# Nanobody variants against an XRE-family transcriptional regulator

The target was an XRE-family transcriptional regulator from Alphaproteobacteria.

Target sequence: MEIREIFAHNLRAARQARGLSQEELAHRADIDRTYISSLERRVYGASIDVVDRLASVLEMEASDLLKRPTVGNRLPSAEPPKPDK

Starting nanobody, numbered sequentially along the chain: QVQLVESGGGLVQAGGSLRLSCAASGFTSDPVRMNWFRRAPGKEREFVAAISRSGSRTFYTDSVQGRFTISRDHAKNTVSLQMNSLRPEDTAVYYCAAFSSGFGEFYFYWGQGTRVTVSA

Predicted structure:
């Protein structure tokens, strides 16, 4: 998996797990929604600064958005989520 | 299998301090982020504090900035919230939460909550 694909995947997954639309994430990061969509579709690469800004809005380390997803067995059982909002 | 268990809640007078603790177990790797949220009577759950995987980043809601300190101990798999200069408006049920990744997805896990009551 290429680094652009890893980033796009993790960005979308983290955003969706937070219950954020692309528009809401863009607003919080002060980034155009179309740019967020393009990053998640792997059309563009993000600068290091953009990766860090998105990680900050998602309250994560930038490195965790660039970490190769683990493949294999499904996640352990979890309690039903109680989202932030 | 994943469990988050909060402790340390109680009754305290305004100006006092409490230390909340959250024991985490069942995770295959350290969570990407650990959080404290709270729910005051009649209100929606709100963000209080967060700490990143390594502890290099901490985040606080404005109303607790400078009074509360989030920390984590990787050896004990715990996250703590030191609450100082408590005010009656800090009265709430405090929840520990973990944001974890795996198998291409991210999940939130929640604890049961611990009650904090701050009397005037």
């Amino acid at each position: 998996m290429e680094i652009r694909e890893i980033f796009a995947h993790n960005l979308r997954a983290a955003r969706q797990a937070r219950g954020l639309s692309q528009e809401e994430l863009a607003h919080r990061a002060d980034i155009d929604r179309t740019y967020i969509s393009s990053l998640e579709r792997r059309v563009y690469g993000a600068s290091i600064d953009v990766v860090d800004r998105l990680a900050s809005v998602l309250e994560m380390e930038a490195s965790d958005l660039l970490k190769r997803p683990t493949v294999g067995n499904r996640l352990p059982s979890a309690e039903p989520p109680k989202p932030d909002k | 299998q994943v469990q988050l268990v909060e402790s340390g809640g109680g009754l305290v007078q305004a100006g006092g301090s409490l230390r909340l603790s959250c024991a985490a177990s069942g995770f295959t790797s350290d969570p990407v982020r650990m959080n404290w949220f709270r729910r005051a009577p009649g209100k929606e759950r709100e963000f209080v504090a967060a700490i990143s995987r390594s502890g290099s980043r901490t985040f606080y809601t404005d109303s607790v900035q400078g009074r509360f300190t989030i920390s984590r101990d990787h050896a004990k798999n715990t996250v703590s919230l030191q609450m100082n200069s408590l005010r009656p408006e800090d009265t709430a049920v405090y929840y520990c939460a973990a944001f974890s990744s795996g198998f291409g997805e991210f999940y939130f896990y929640w604890g049961q909550g611990t009650r904090v009551t701050v009397s005037a």

All structures and binding outcomes here were predicted in silico rather than measured.

## Design 1: V32N

Consider V32N in CDR1, which worsened predicted binding. It exchanged a small hydrophobic side chain for a polar amide, but neither nanobody could be placed reliably on the target, so contacts offered no explanation. The starting sequence remained the template, the best design so far.

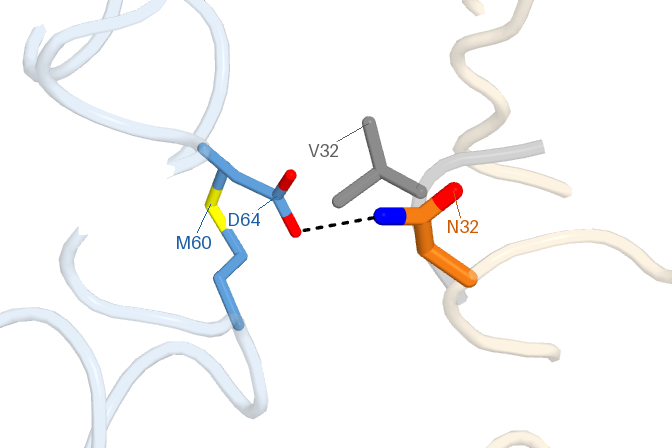
V32N with target Met60 and Asp64, showing the old side chain in gray, the new one in orange and target residues in blue. Only one of the repeated predictions is pictured each time, with dashes for its possible hydrogen bonds; a bond that most other predictions lack is treated as absent in the text.

## Design 2: V32I + F108A

Introduced into the template, V32I + F108A was a setback for predicted binding. CDR1 gained a methylene group while CDR3 lost an aromatic ring. The binding mode stayed uncertain, and neither mutation could be blamed individually.

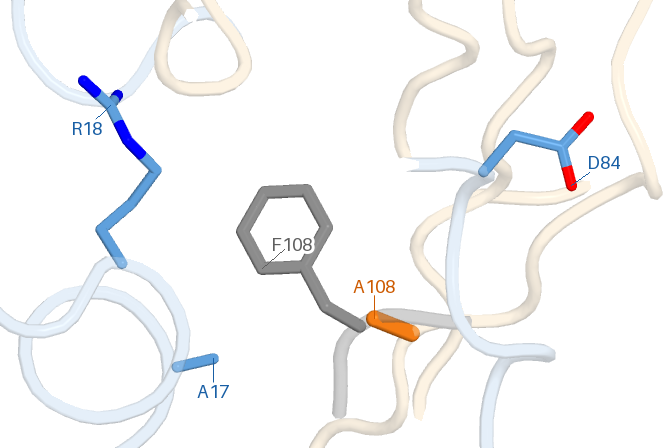
F108A with target Ala17, Arg18 and Asp84.

## Design 3: R53K + F59N

For R53K + F59N, the model reported impaired binding. Within CDR2, lysine kept the positive charge with fewer hydrogen-bond donors, and asparagine replaced a broad nonpolar surface. No dependable complex showed which mattered.

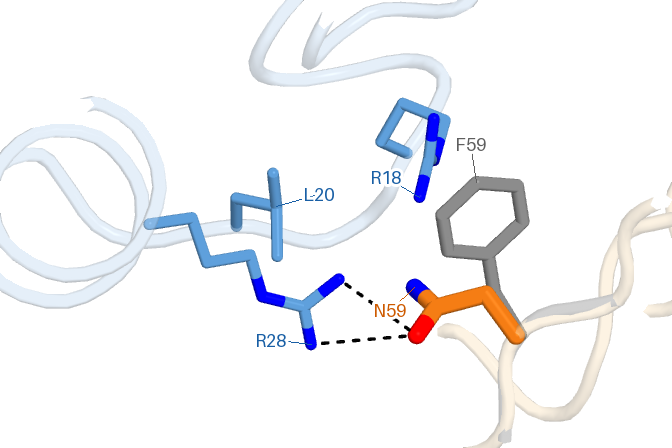
F59N with target Arg18, Leu20 and Arg28, the old binder superposed on the new pose.

## Design 4: G104M

Against the target, G104M made for an essentially unchanged binder in the prediction. A long side chain in place of this CDR3 glycine seemed tolerated, but docking remained unresolved and the mutation was not kept.

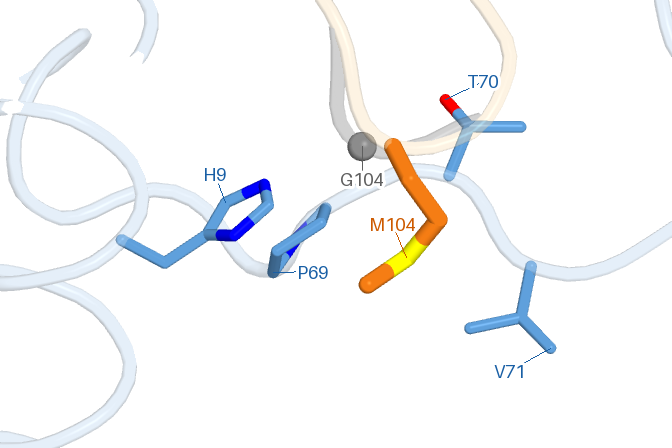
G104M with target His9, Pro69, Thr70 and Val71.

## Design 5: S101D + Y107G

Next came S101D + Y107G, which weakened computed binding. CDR3 acquired a negative charge and traded an aromatic residue for flexible glycine. Either could have disturbed the loop, though the structures were too uncertain to tell.

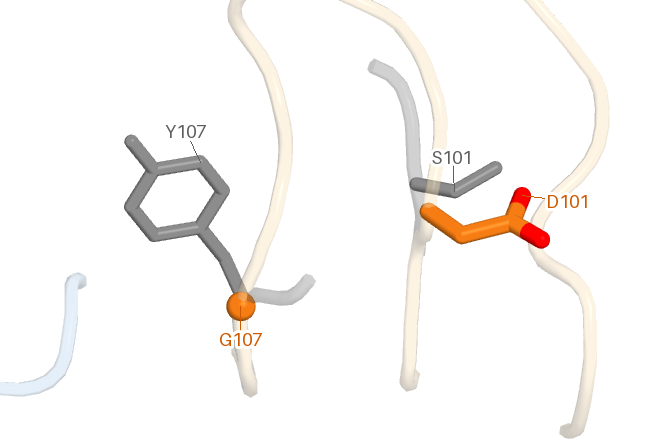
S101D + Y107G, the old binder superposed on the new pose, with no target residue near enough to draw.

## Design 6: Y109H

In this binder, Y109H was roughly neutral for predicted binding. A smaller, more polar ring at the end of CDR3 left the nanobody's orientation undetermined, and the template kept its tyrosine.

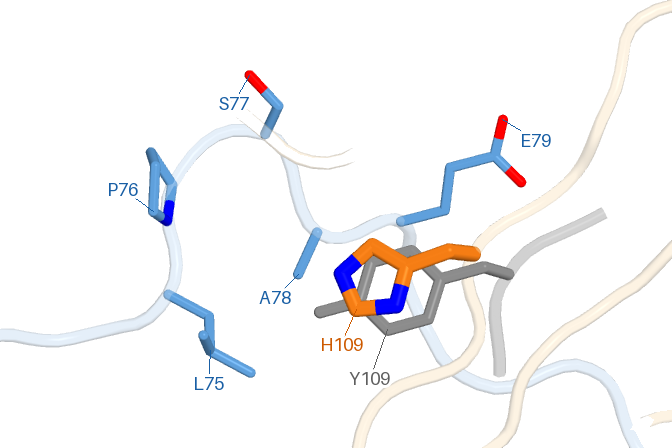
Y109H with target Leu75, Pro76, Ser77, Ala78 and Glu79.

## Design 7: R57P + S101P

Modelling R57P + S101P gave poorer binding. Proline restricts the backbone and removes its amide hydrogen, which might have distorted CDR2, CDR3 or both. There were no trustworthy contacts against which to check that idea.

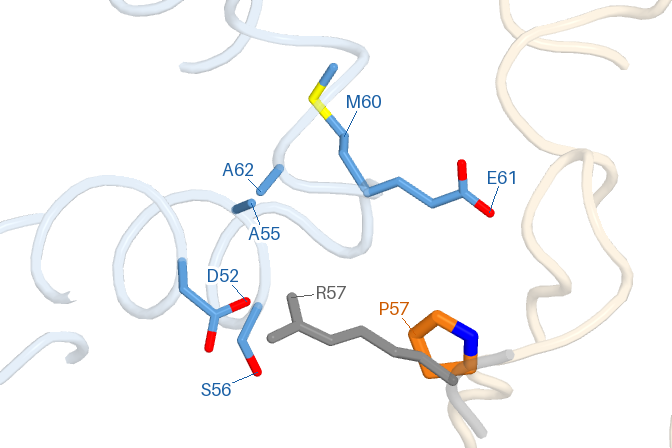
R57P with target Asp52, Ala55, Ser56, Met60, Glu61 and Ala62.

## Design 8: R57Y + F103L

R57Y + F103L made for a worse predicted binder. CDR2 lost a positive charge and CDR3 exchanged an aromatic side chain for an aliphatic one. With the complex still ill defined, the cause stayed open, and the starting sequence was still the template.

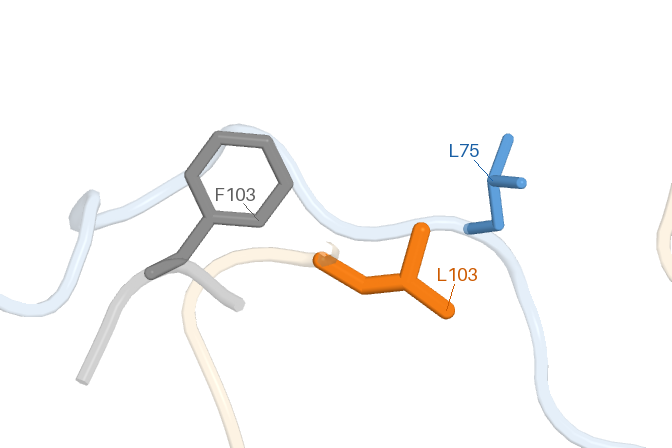
F103L with target Leu75, the old binder superposed on the new pose.

## Design 9: S52T

Consider S52T in CDR2, which improved predicted binding and became the template. The nanobody now adopted a well-defined position, with its Thr52 resting against target Met60 and Glu61 and hydrogen-bonding to the latter. Threonine keeps serine's hydroxyl and adds a methyl group, a combination that probably suited this target loop, where a hydrophobic residue adjoins an acidic one.

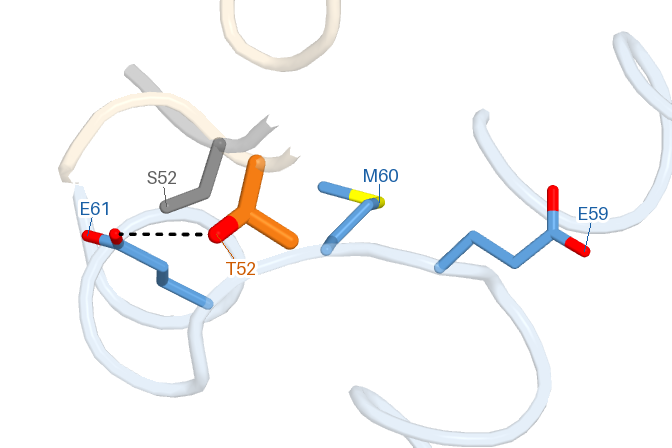
S52T with target Glu59, Met60 and Glu61.

## Design 10: R33N

Introduced into CDR1, R33N was an improvement for computed binding and was carried forward. The binder's Arg33 had leaned on target Glu59 and hydrogen-bonded to the backbone of Leu58 and Glu59, but it also lay near the target's positively charged Arg18. Asn33 kept the bond to the Glu59 backbone without that charge, so relief of repulsion was a plausible explanation.

Binder Phe99 also came to lie against target Arg18, while binder Arg57 gave up contacts with target Ser56 and the Met60 backbone.

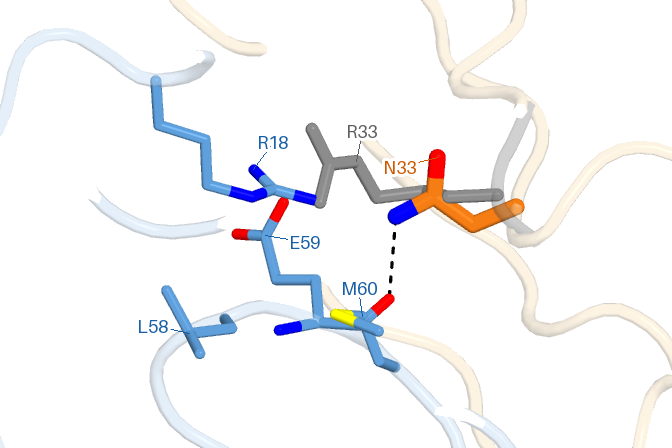
R33N with target Arg18, Leu58, Glu59 and Met60.

## Design 11: F106Q

For F106Q, the model returned severely impaired binding. In the template, Phe106 of CDR3 covered Asn10, Ala13 and Ala14 on a target helix and reached target Met60. With glutamine, the nanobody no longer docked convincingly. The small alanines presumably left room for a flat hydrophobic ring that a flexible amide could not replace, and the phenylalanine stayed.

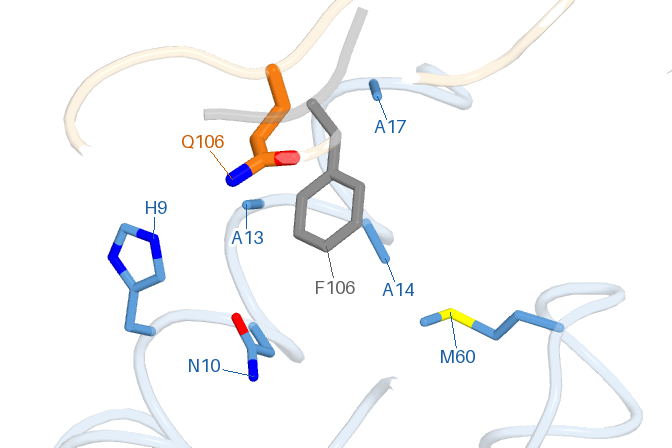
F106Q with target His9, Asn10, Ala13, Ala14, Ala17 and Met60.

## Design 12: S29W + S101R

Against the target, S29W + S101R made for a better predicted binder and a new template. Neither serine had held a consistent contact. In a shifted pose, Trp29 of CDR1 lay against target Gly72, hydrogen-bonded to the Val71 backbone and used its own backbone to bond with Asn73. Arg101 of CDR3 hydrogen-bonded to target Asn10, rested on Pro69 and paired backbone to backbone with Asn73.

Binder Phe27 and Thr28 also engaged target Asn73, and binder Arg53 settled against target Glu61. The longer side chains apparently reached surface the serines could not, but their separate contributions were unknown.

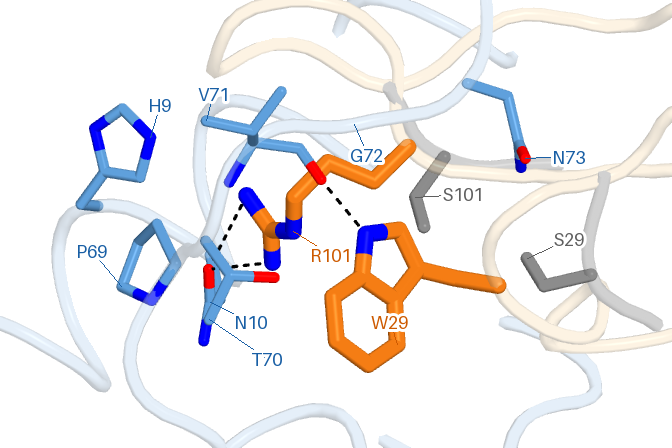
S29W + S101R with target His9, Asn10 and Pro69 through Asn73.

## Design 13: V32I

Take V32I on its own, which sharply worsened modelled binding and was dropped. Isoleucine touched target Met60 and Asp64 just as valine had, so local contacts did not explain the result. Elsewhere, binder Phe27 and Thr28 lost target Asn73, and binder Trp29 lost its bond to target Val71. In CDR3, Arg101 gained a bond to the target's Asp64 backbone, and Phe103 met target Val71 and Gly72. The extra bulk may have disturbed an already snug fit.

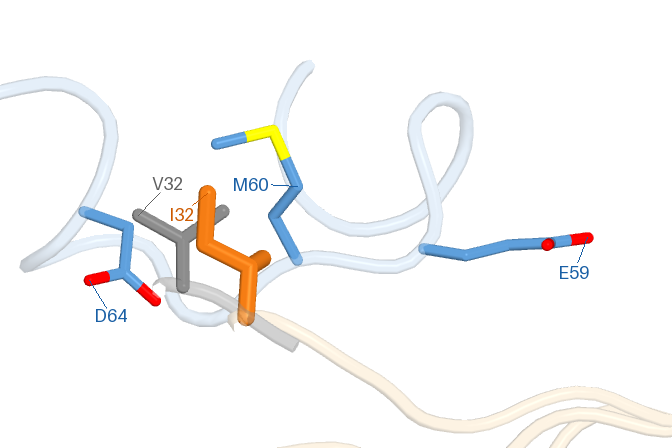
V32I with target Glu59, Met60 and Asp64.

## Design 14: F103G

Placed in CDR3, F103G was a gain for predicted binding and joined the template. The phenylalanine had contacted target Leu75, whereas glycine only grazed target Thr70. Binder Arg101 gained a hydrogen bond to the target's Lys67 backbone, suggesting that less bulk or more backbone freedom let the loop seat better.

The same contacts of binder Phe27, Thr28 and Trp29 disappeared as with V32I, so their loss alone was unlikely to account for that setback.

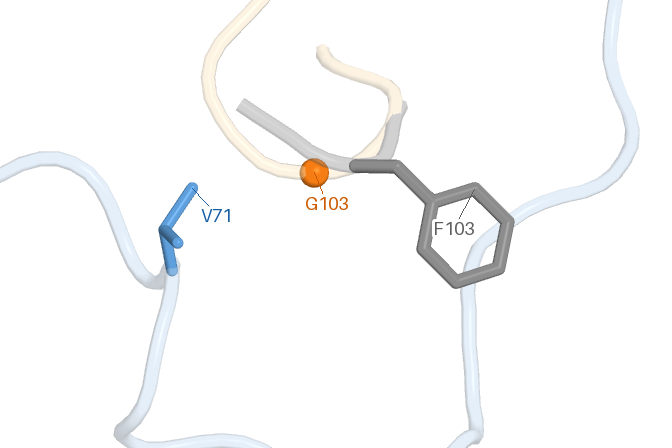
F103G with target Val71, the old binder superposed on the new pose.

## Design 15: N33W

The prediction for N33W was greatly impaired binding. Binder Asn33 had hydrogen-bonded to the target's Glu59 backbone, and with tryptophan no reliable binding mode remained. Asparagine, which was retained, had now outperformed both arginine and tryptophan, consistent with a site suited to a compact, neutral, polar group.

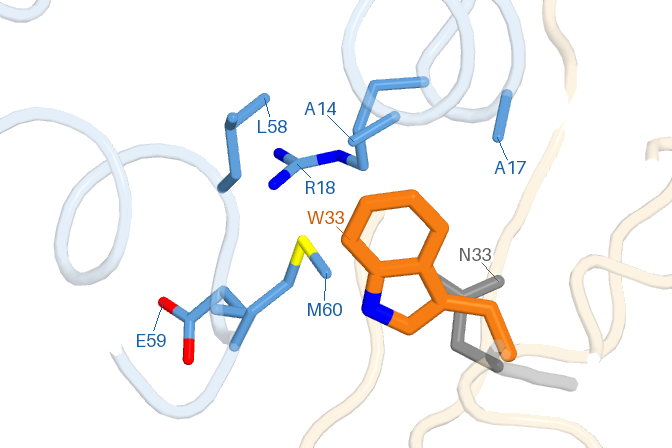
N33W with target Ala14, Ala17, Arg18, Leu58, Glu59 and Met60.

## Design 16: V32N + T52V

V32N + T52V made for a far worse computed binder, leaving the template unchanged. Binder Val32 had fitted against target Met60 and Asp64, but asparagine merely brushed Asp64. Binder Val52 preserved threonine's packing against target Met60 and Glu61, although it lacked the hydroxyl. The pose moved, and binder Trp29 lost its packing with target Thr70. Reduced hydrophobic cover of Met60 was a reasonable suspect, since V32N had also hurt in the first design, but T52V could have contributed.

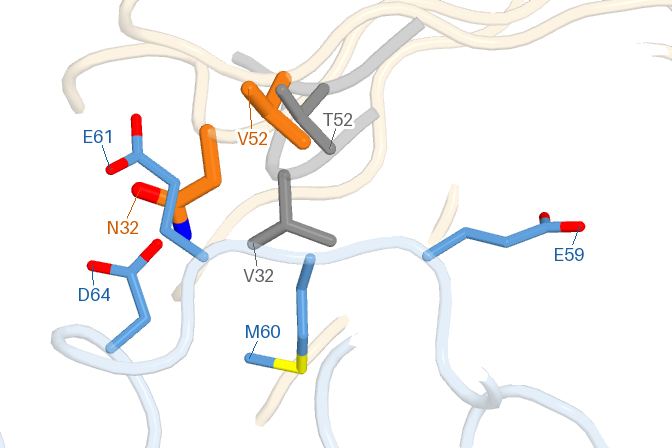
V32N + T52V with target Glu59, Met60, Glu61 and Asp64.

## Design 17: F108V

Consider F108V in CDR3, which greatly weakened predicted binding and was discarded. The ring had lain against target Arg18, whereas valine made only glancing contact with target Ala17 and Pro80. Binder Arg53 also lost its packing against target Glu61, and binder Arg101 its bond to the target's Lys67 backbone. Aromatic faces pair well with arginine, and valine was probably too short to substitute.

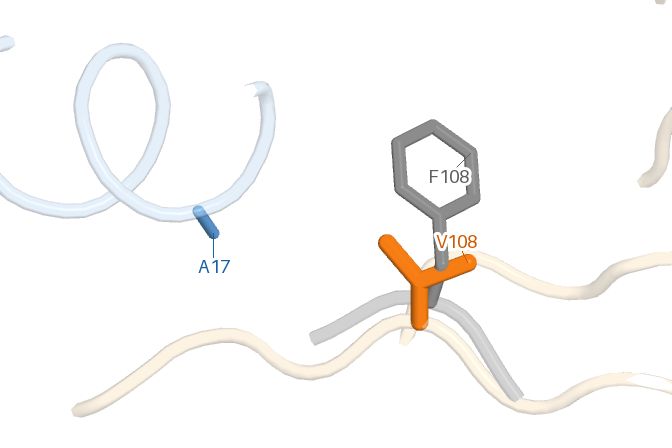
F108V with target Ala17.

## The resulting nanobody

Design 14 was the best overall. It carried S29W + R33N + S52T + S101R + F103G, had a confidently modelled interface and was predicted to bind far better than the start.

Its sequence: QVQLVESGGGLVQAGGSLRLSCAASGFTWDPVNMNWFRRAPGKEREFVAAITRSGSRTFYTDSVQGRFTISRDHAKNTVSLQMNSLRPEDTAVYYCAAFSRGGGEFYFYWGQGTRVTVSA

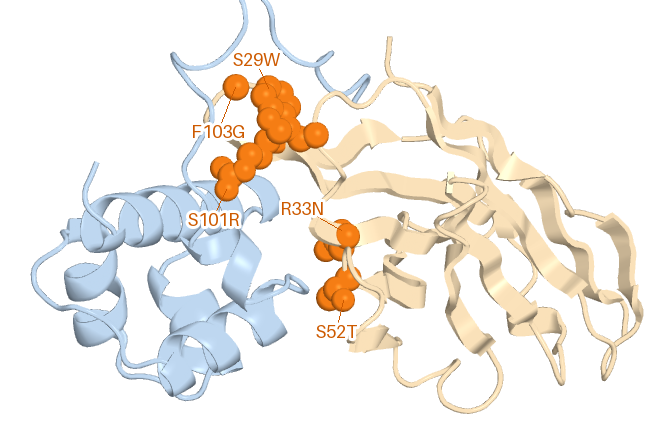
The whole final complex, with the target in pale blue, the binder in pale orange and side chains that differ from the start as orange spheres.

## What this target wants from a binder

The predictions favored aromatic CDR3 residues along the target helix spanning Asn10 to Arg18. Binder Phe106 covered the alanine-rich patch and Phe108 met target Arg18, and replacing them with glutamine and valine, respectively, was very costly. Binder Phe99 lay along the same helix but was never varied.

Around target Glu59 to Asp64, the predictions preferred compact binder side chains: valine at 32 for packing, asparagine at 33 for a backbone hydrogen bond, and threonine at 52. Binder Phe47 and Phe59 added packing against target Glu59. Salt bridges joined binder Arg53 to target Glu61 and Asp64, and binder Arg57 to target Asp52, though none of these supporting residues was tested alone.

Toward the target loop from Lys67 to Arg74, the favored binder combined Trp29 and Arg101, tested only as a pair, with glycine at 103. The changes to avoid, by these predictions, were extra bulk or polarity at binder position 32, a large or positively charged residue at 33, and loss of the rings at 106 and 108.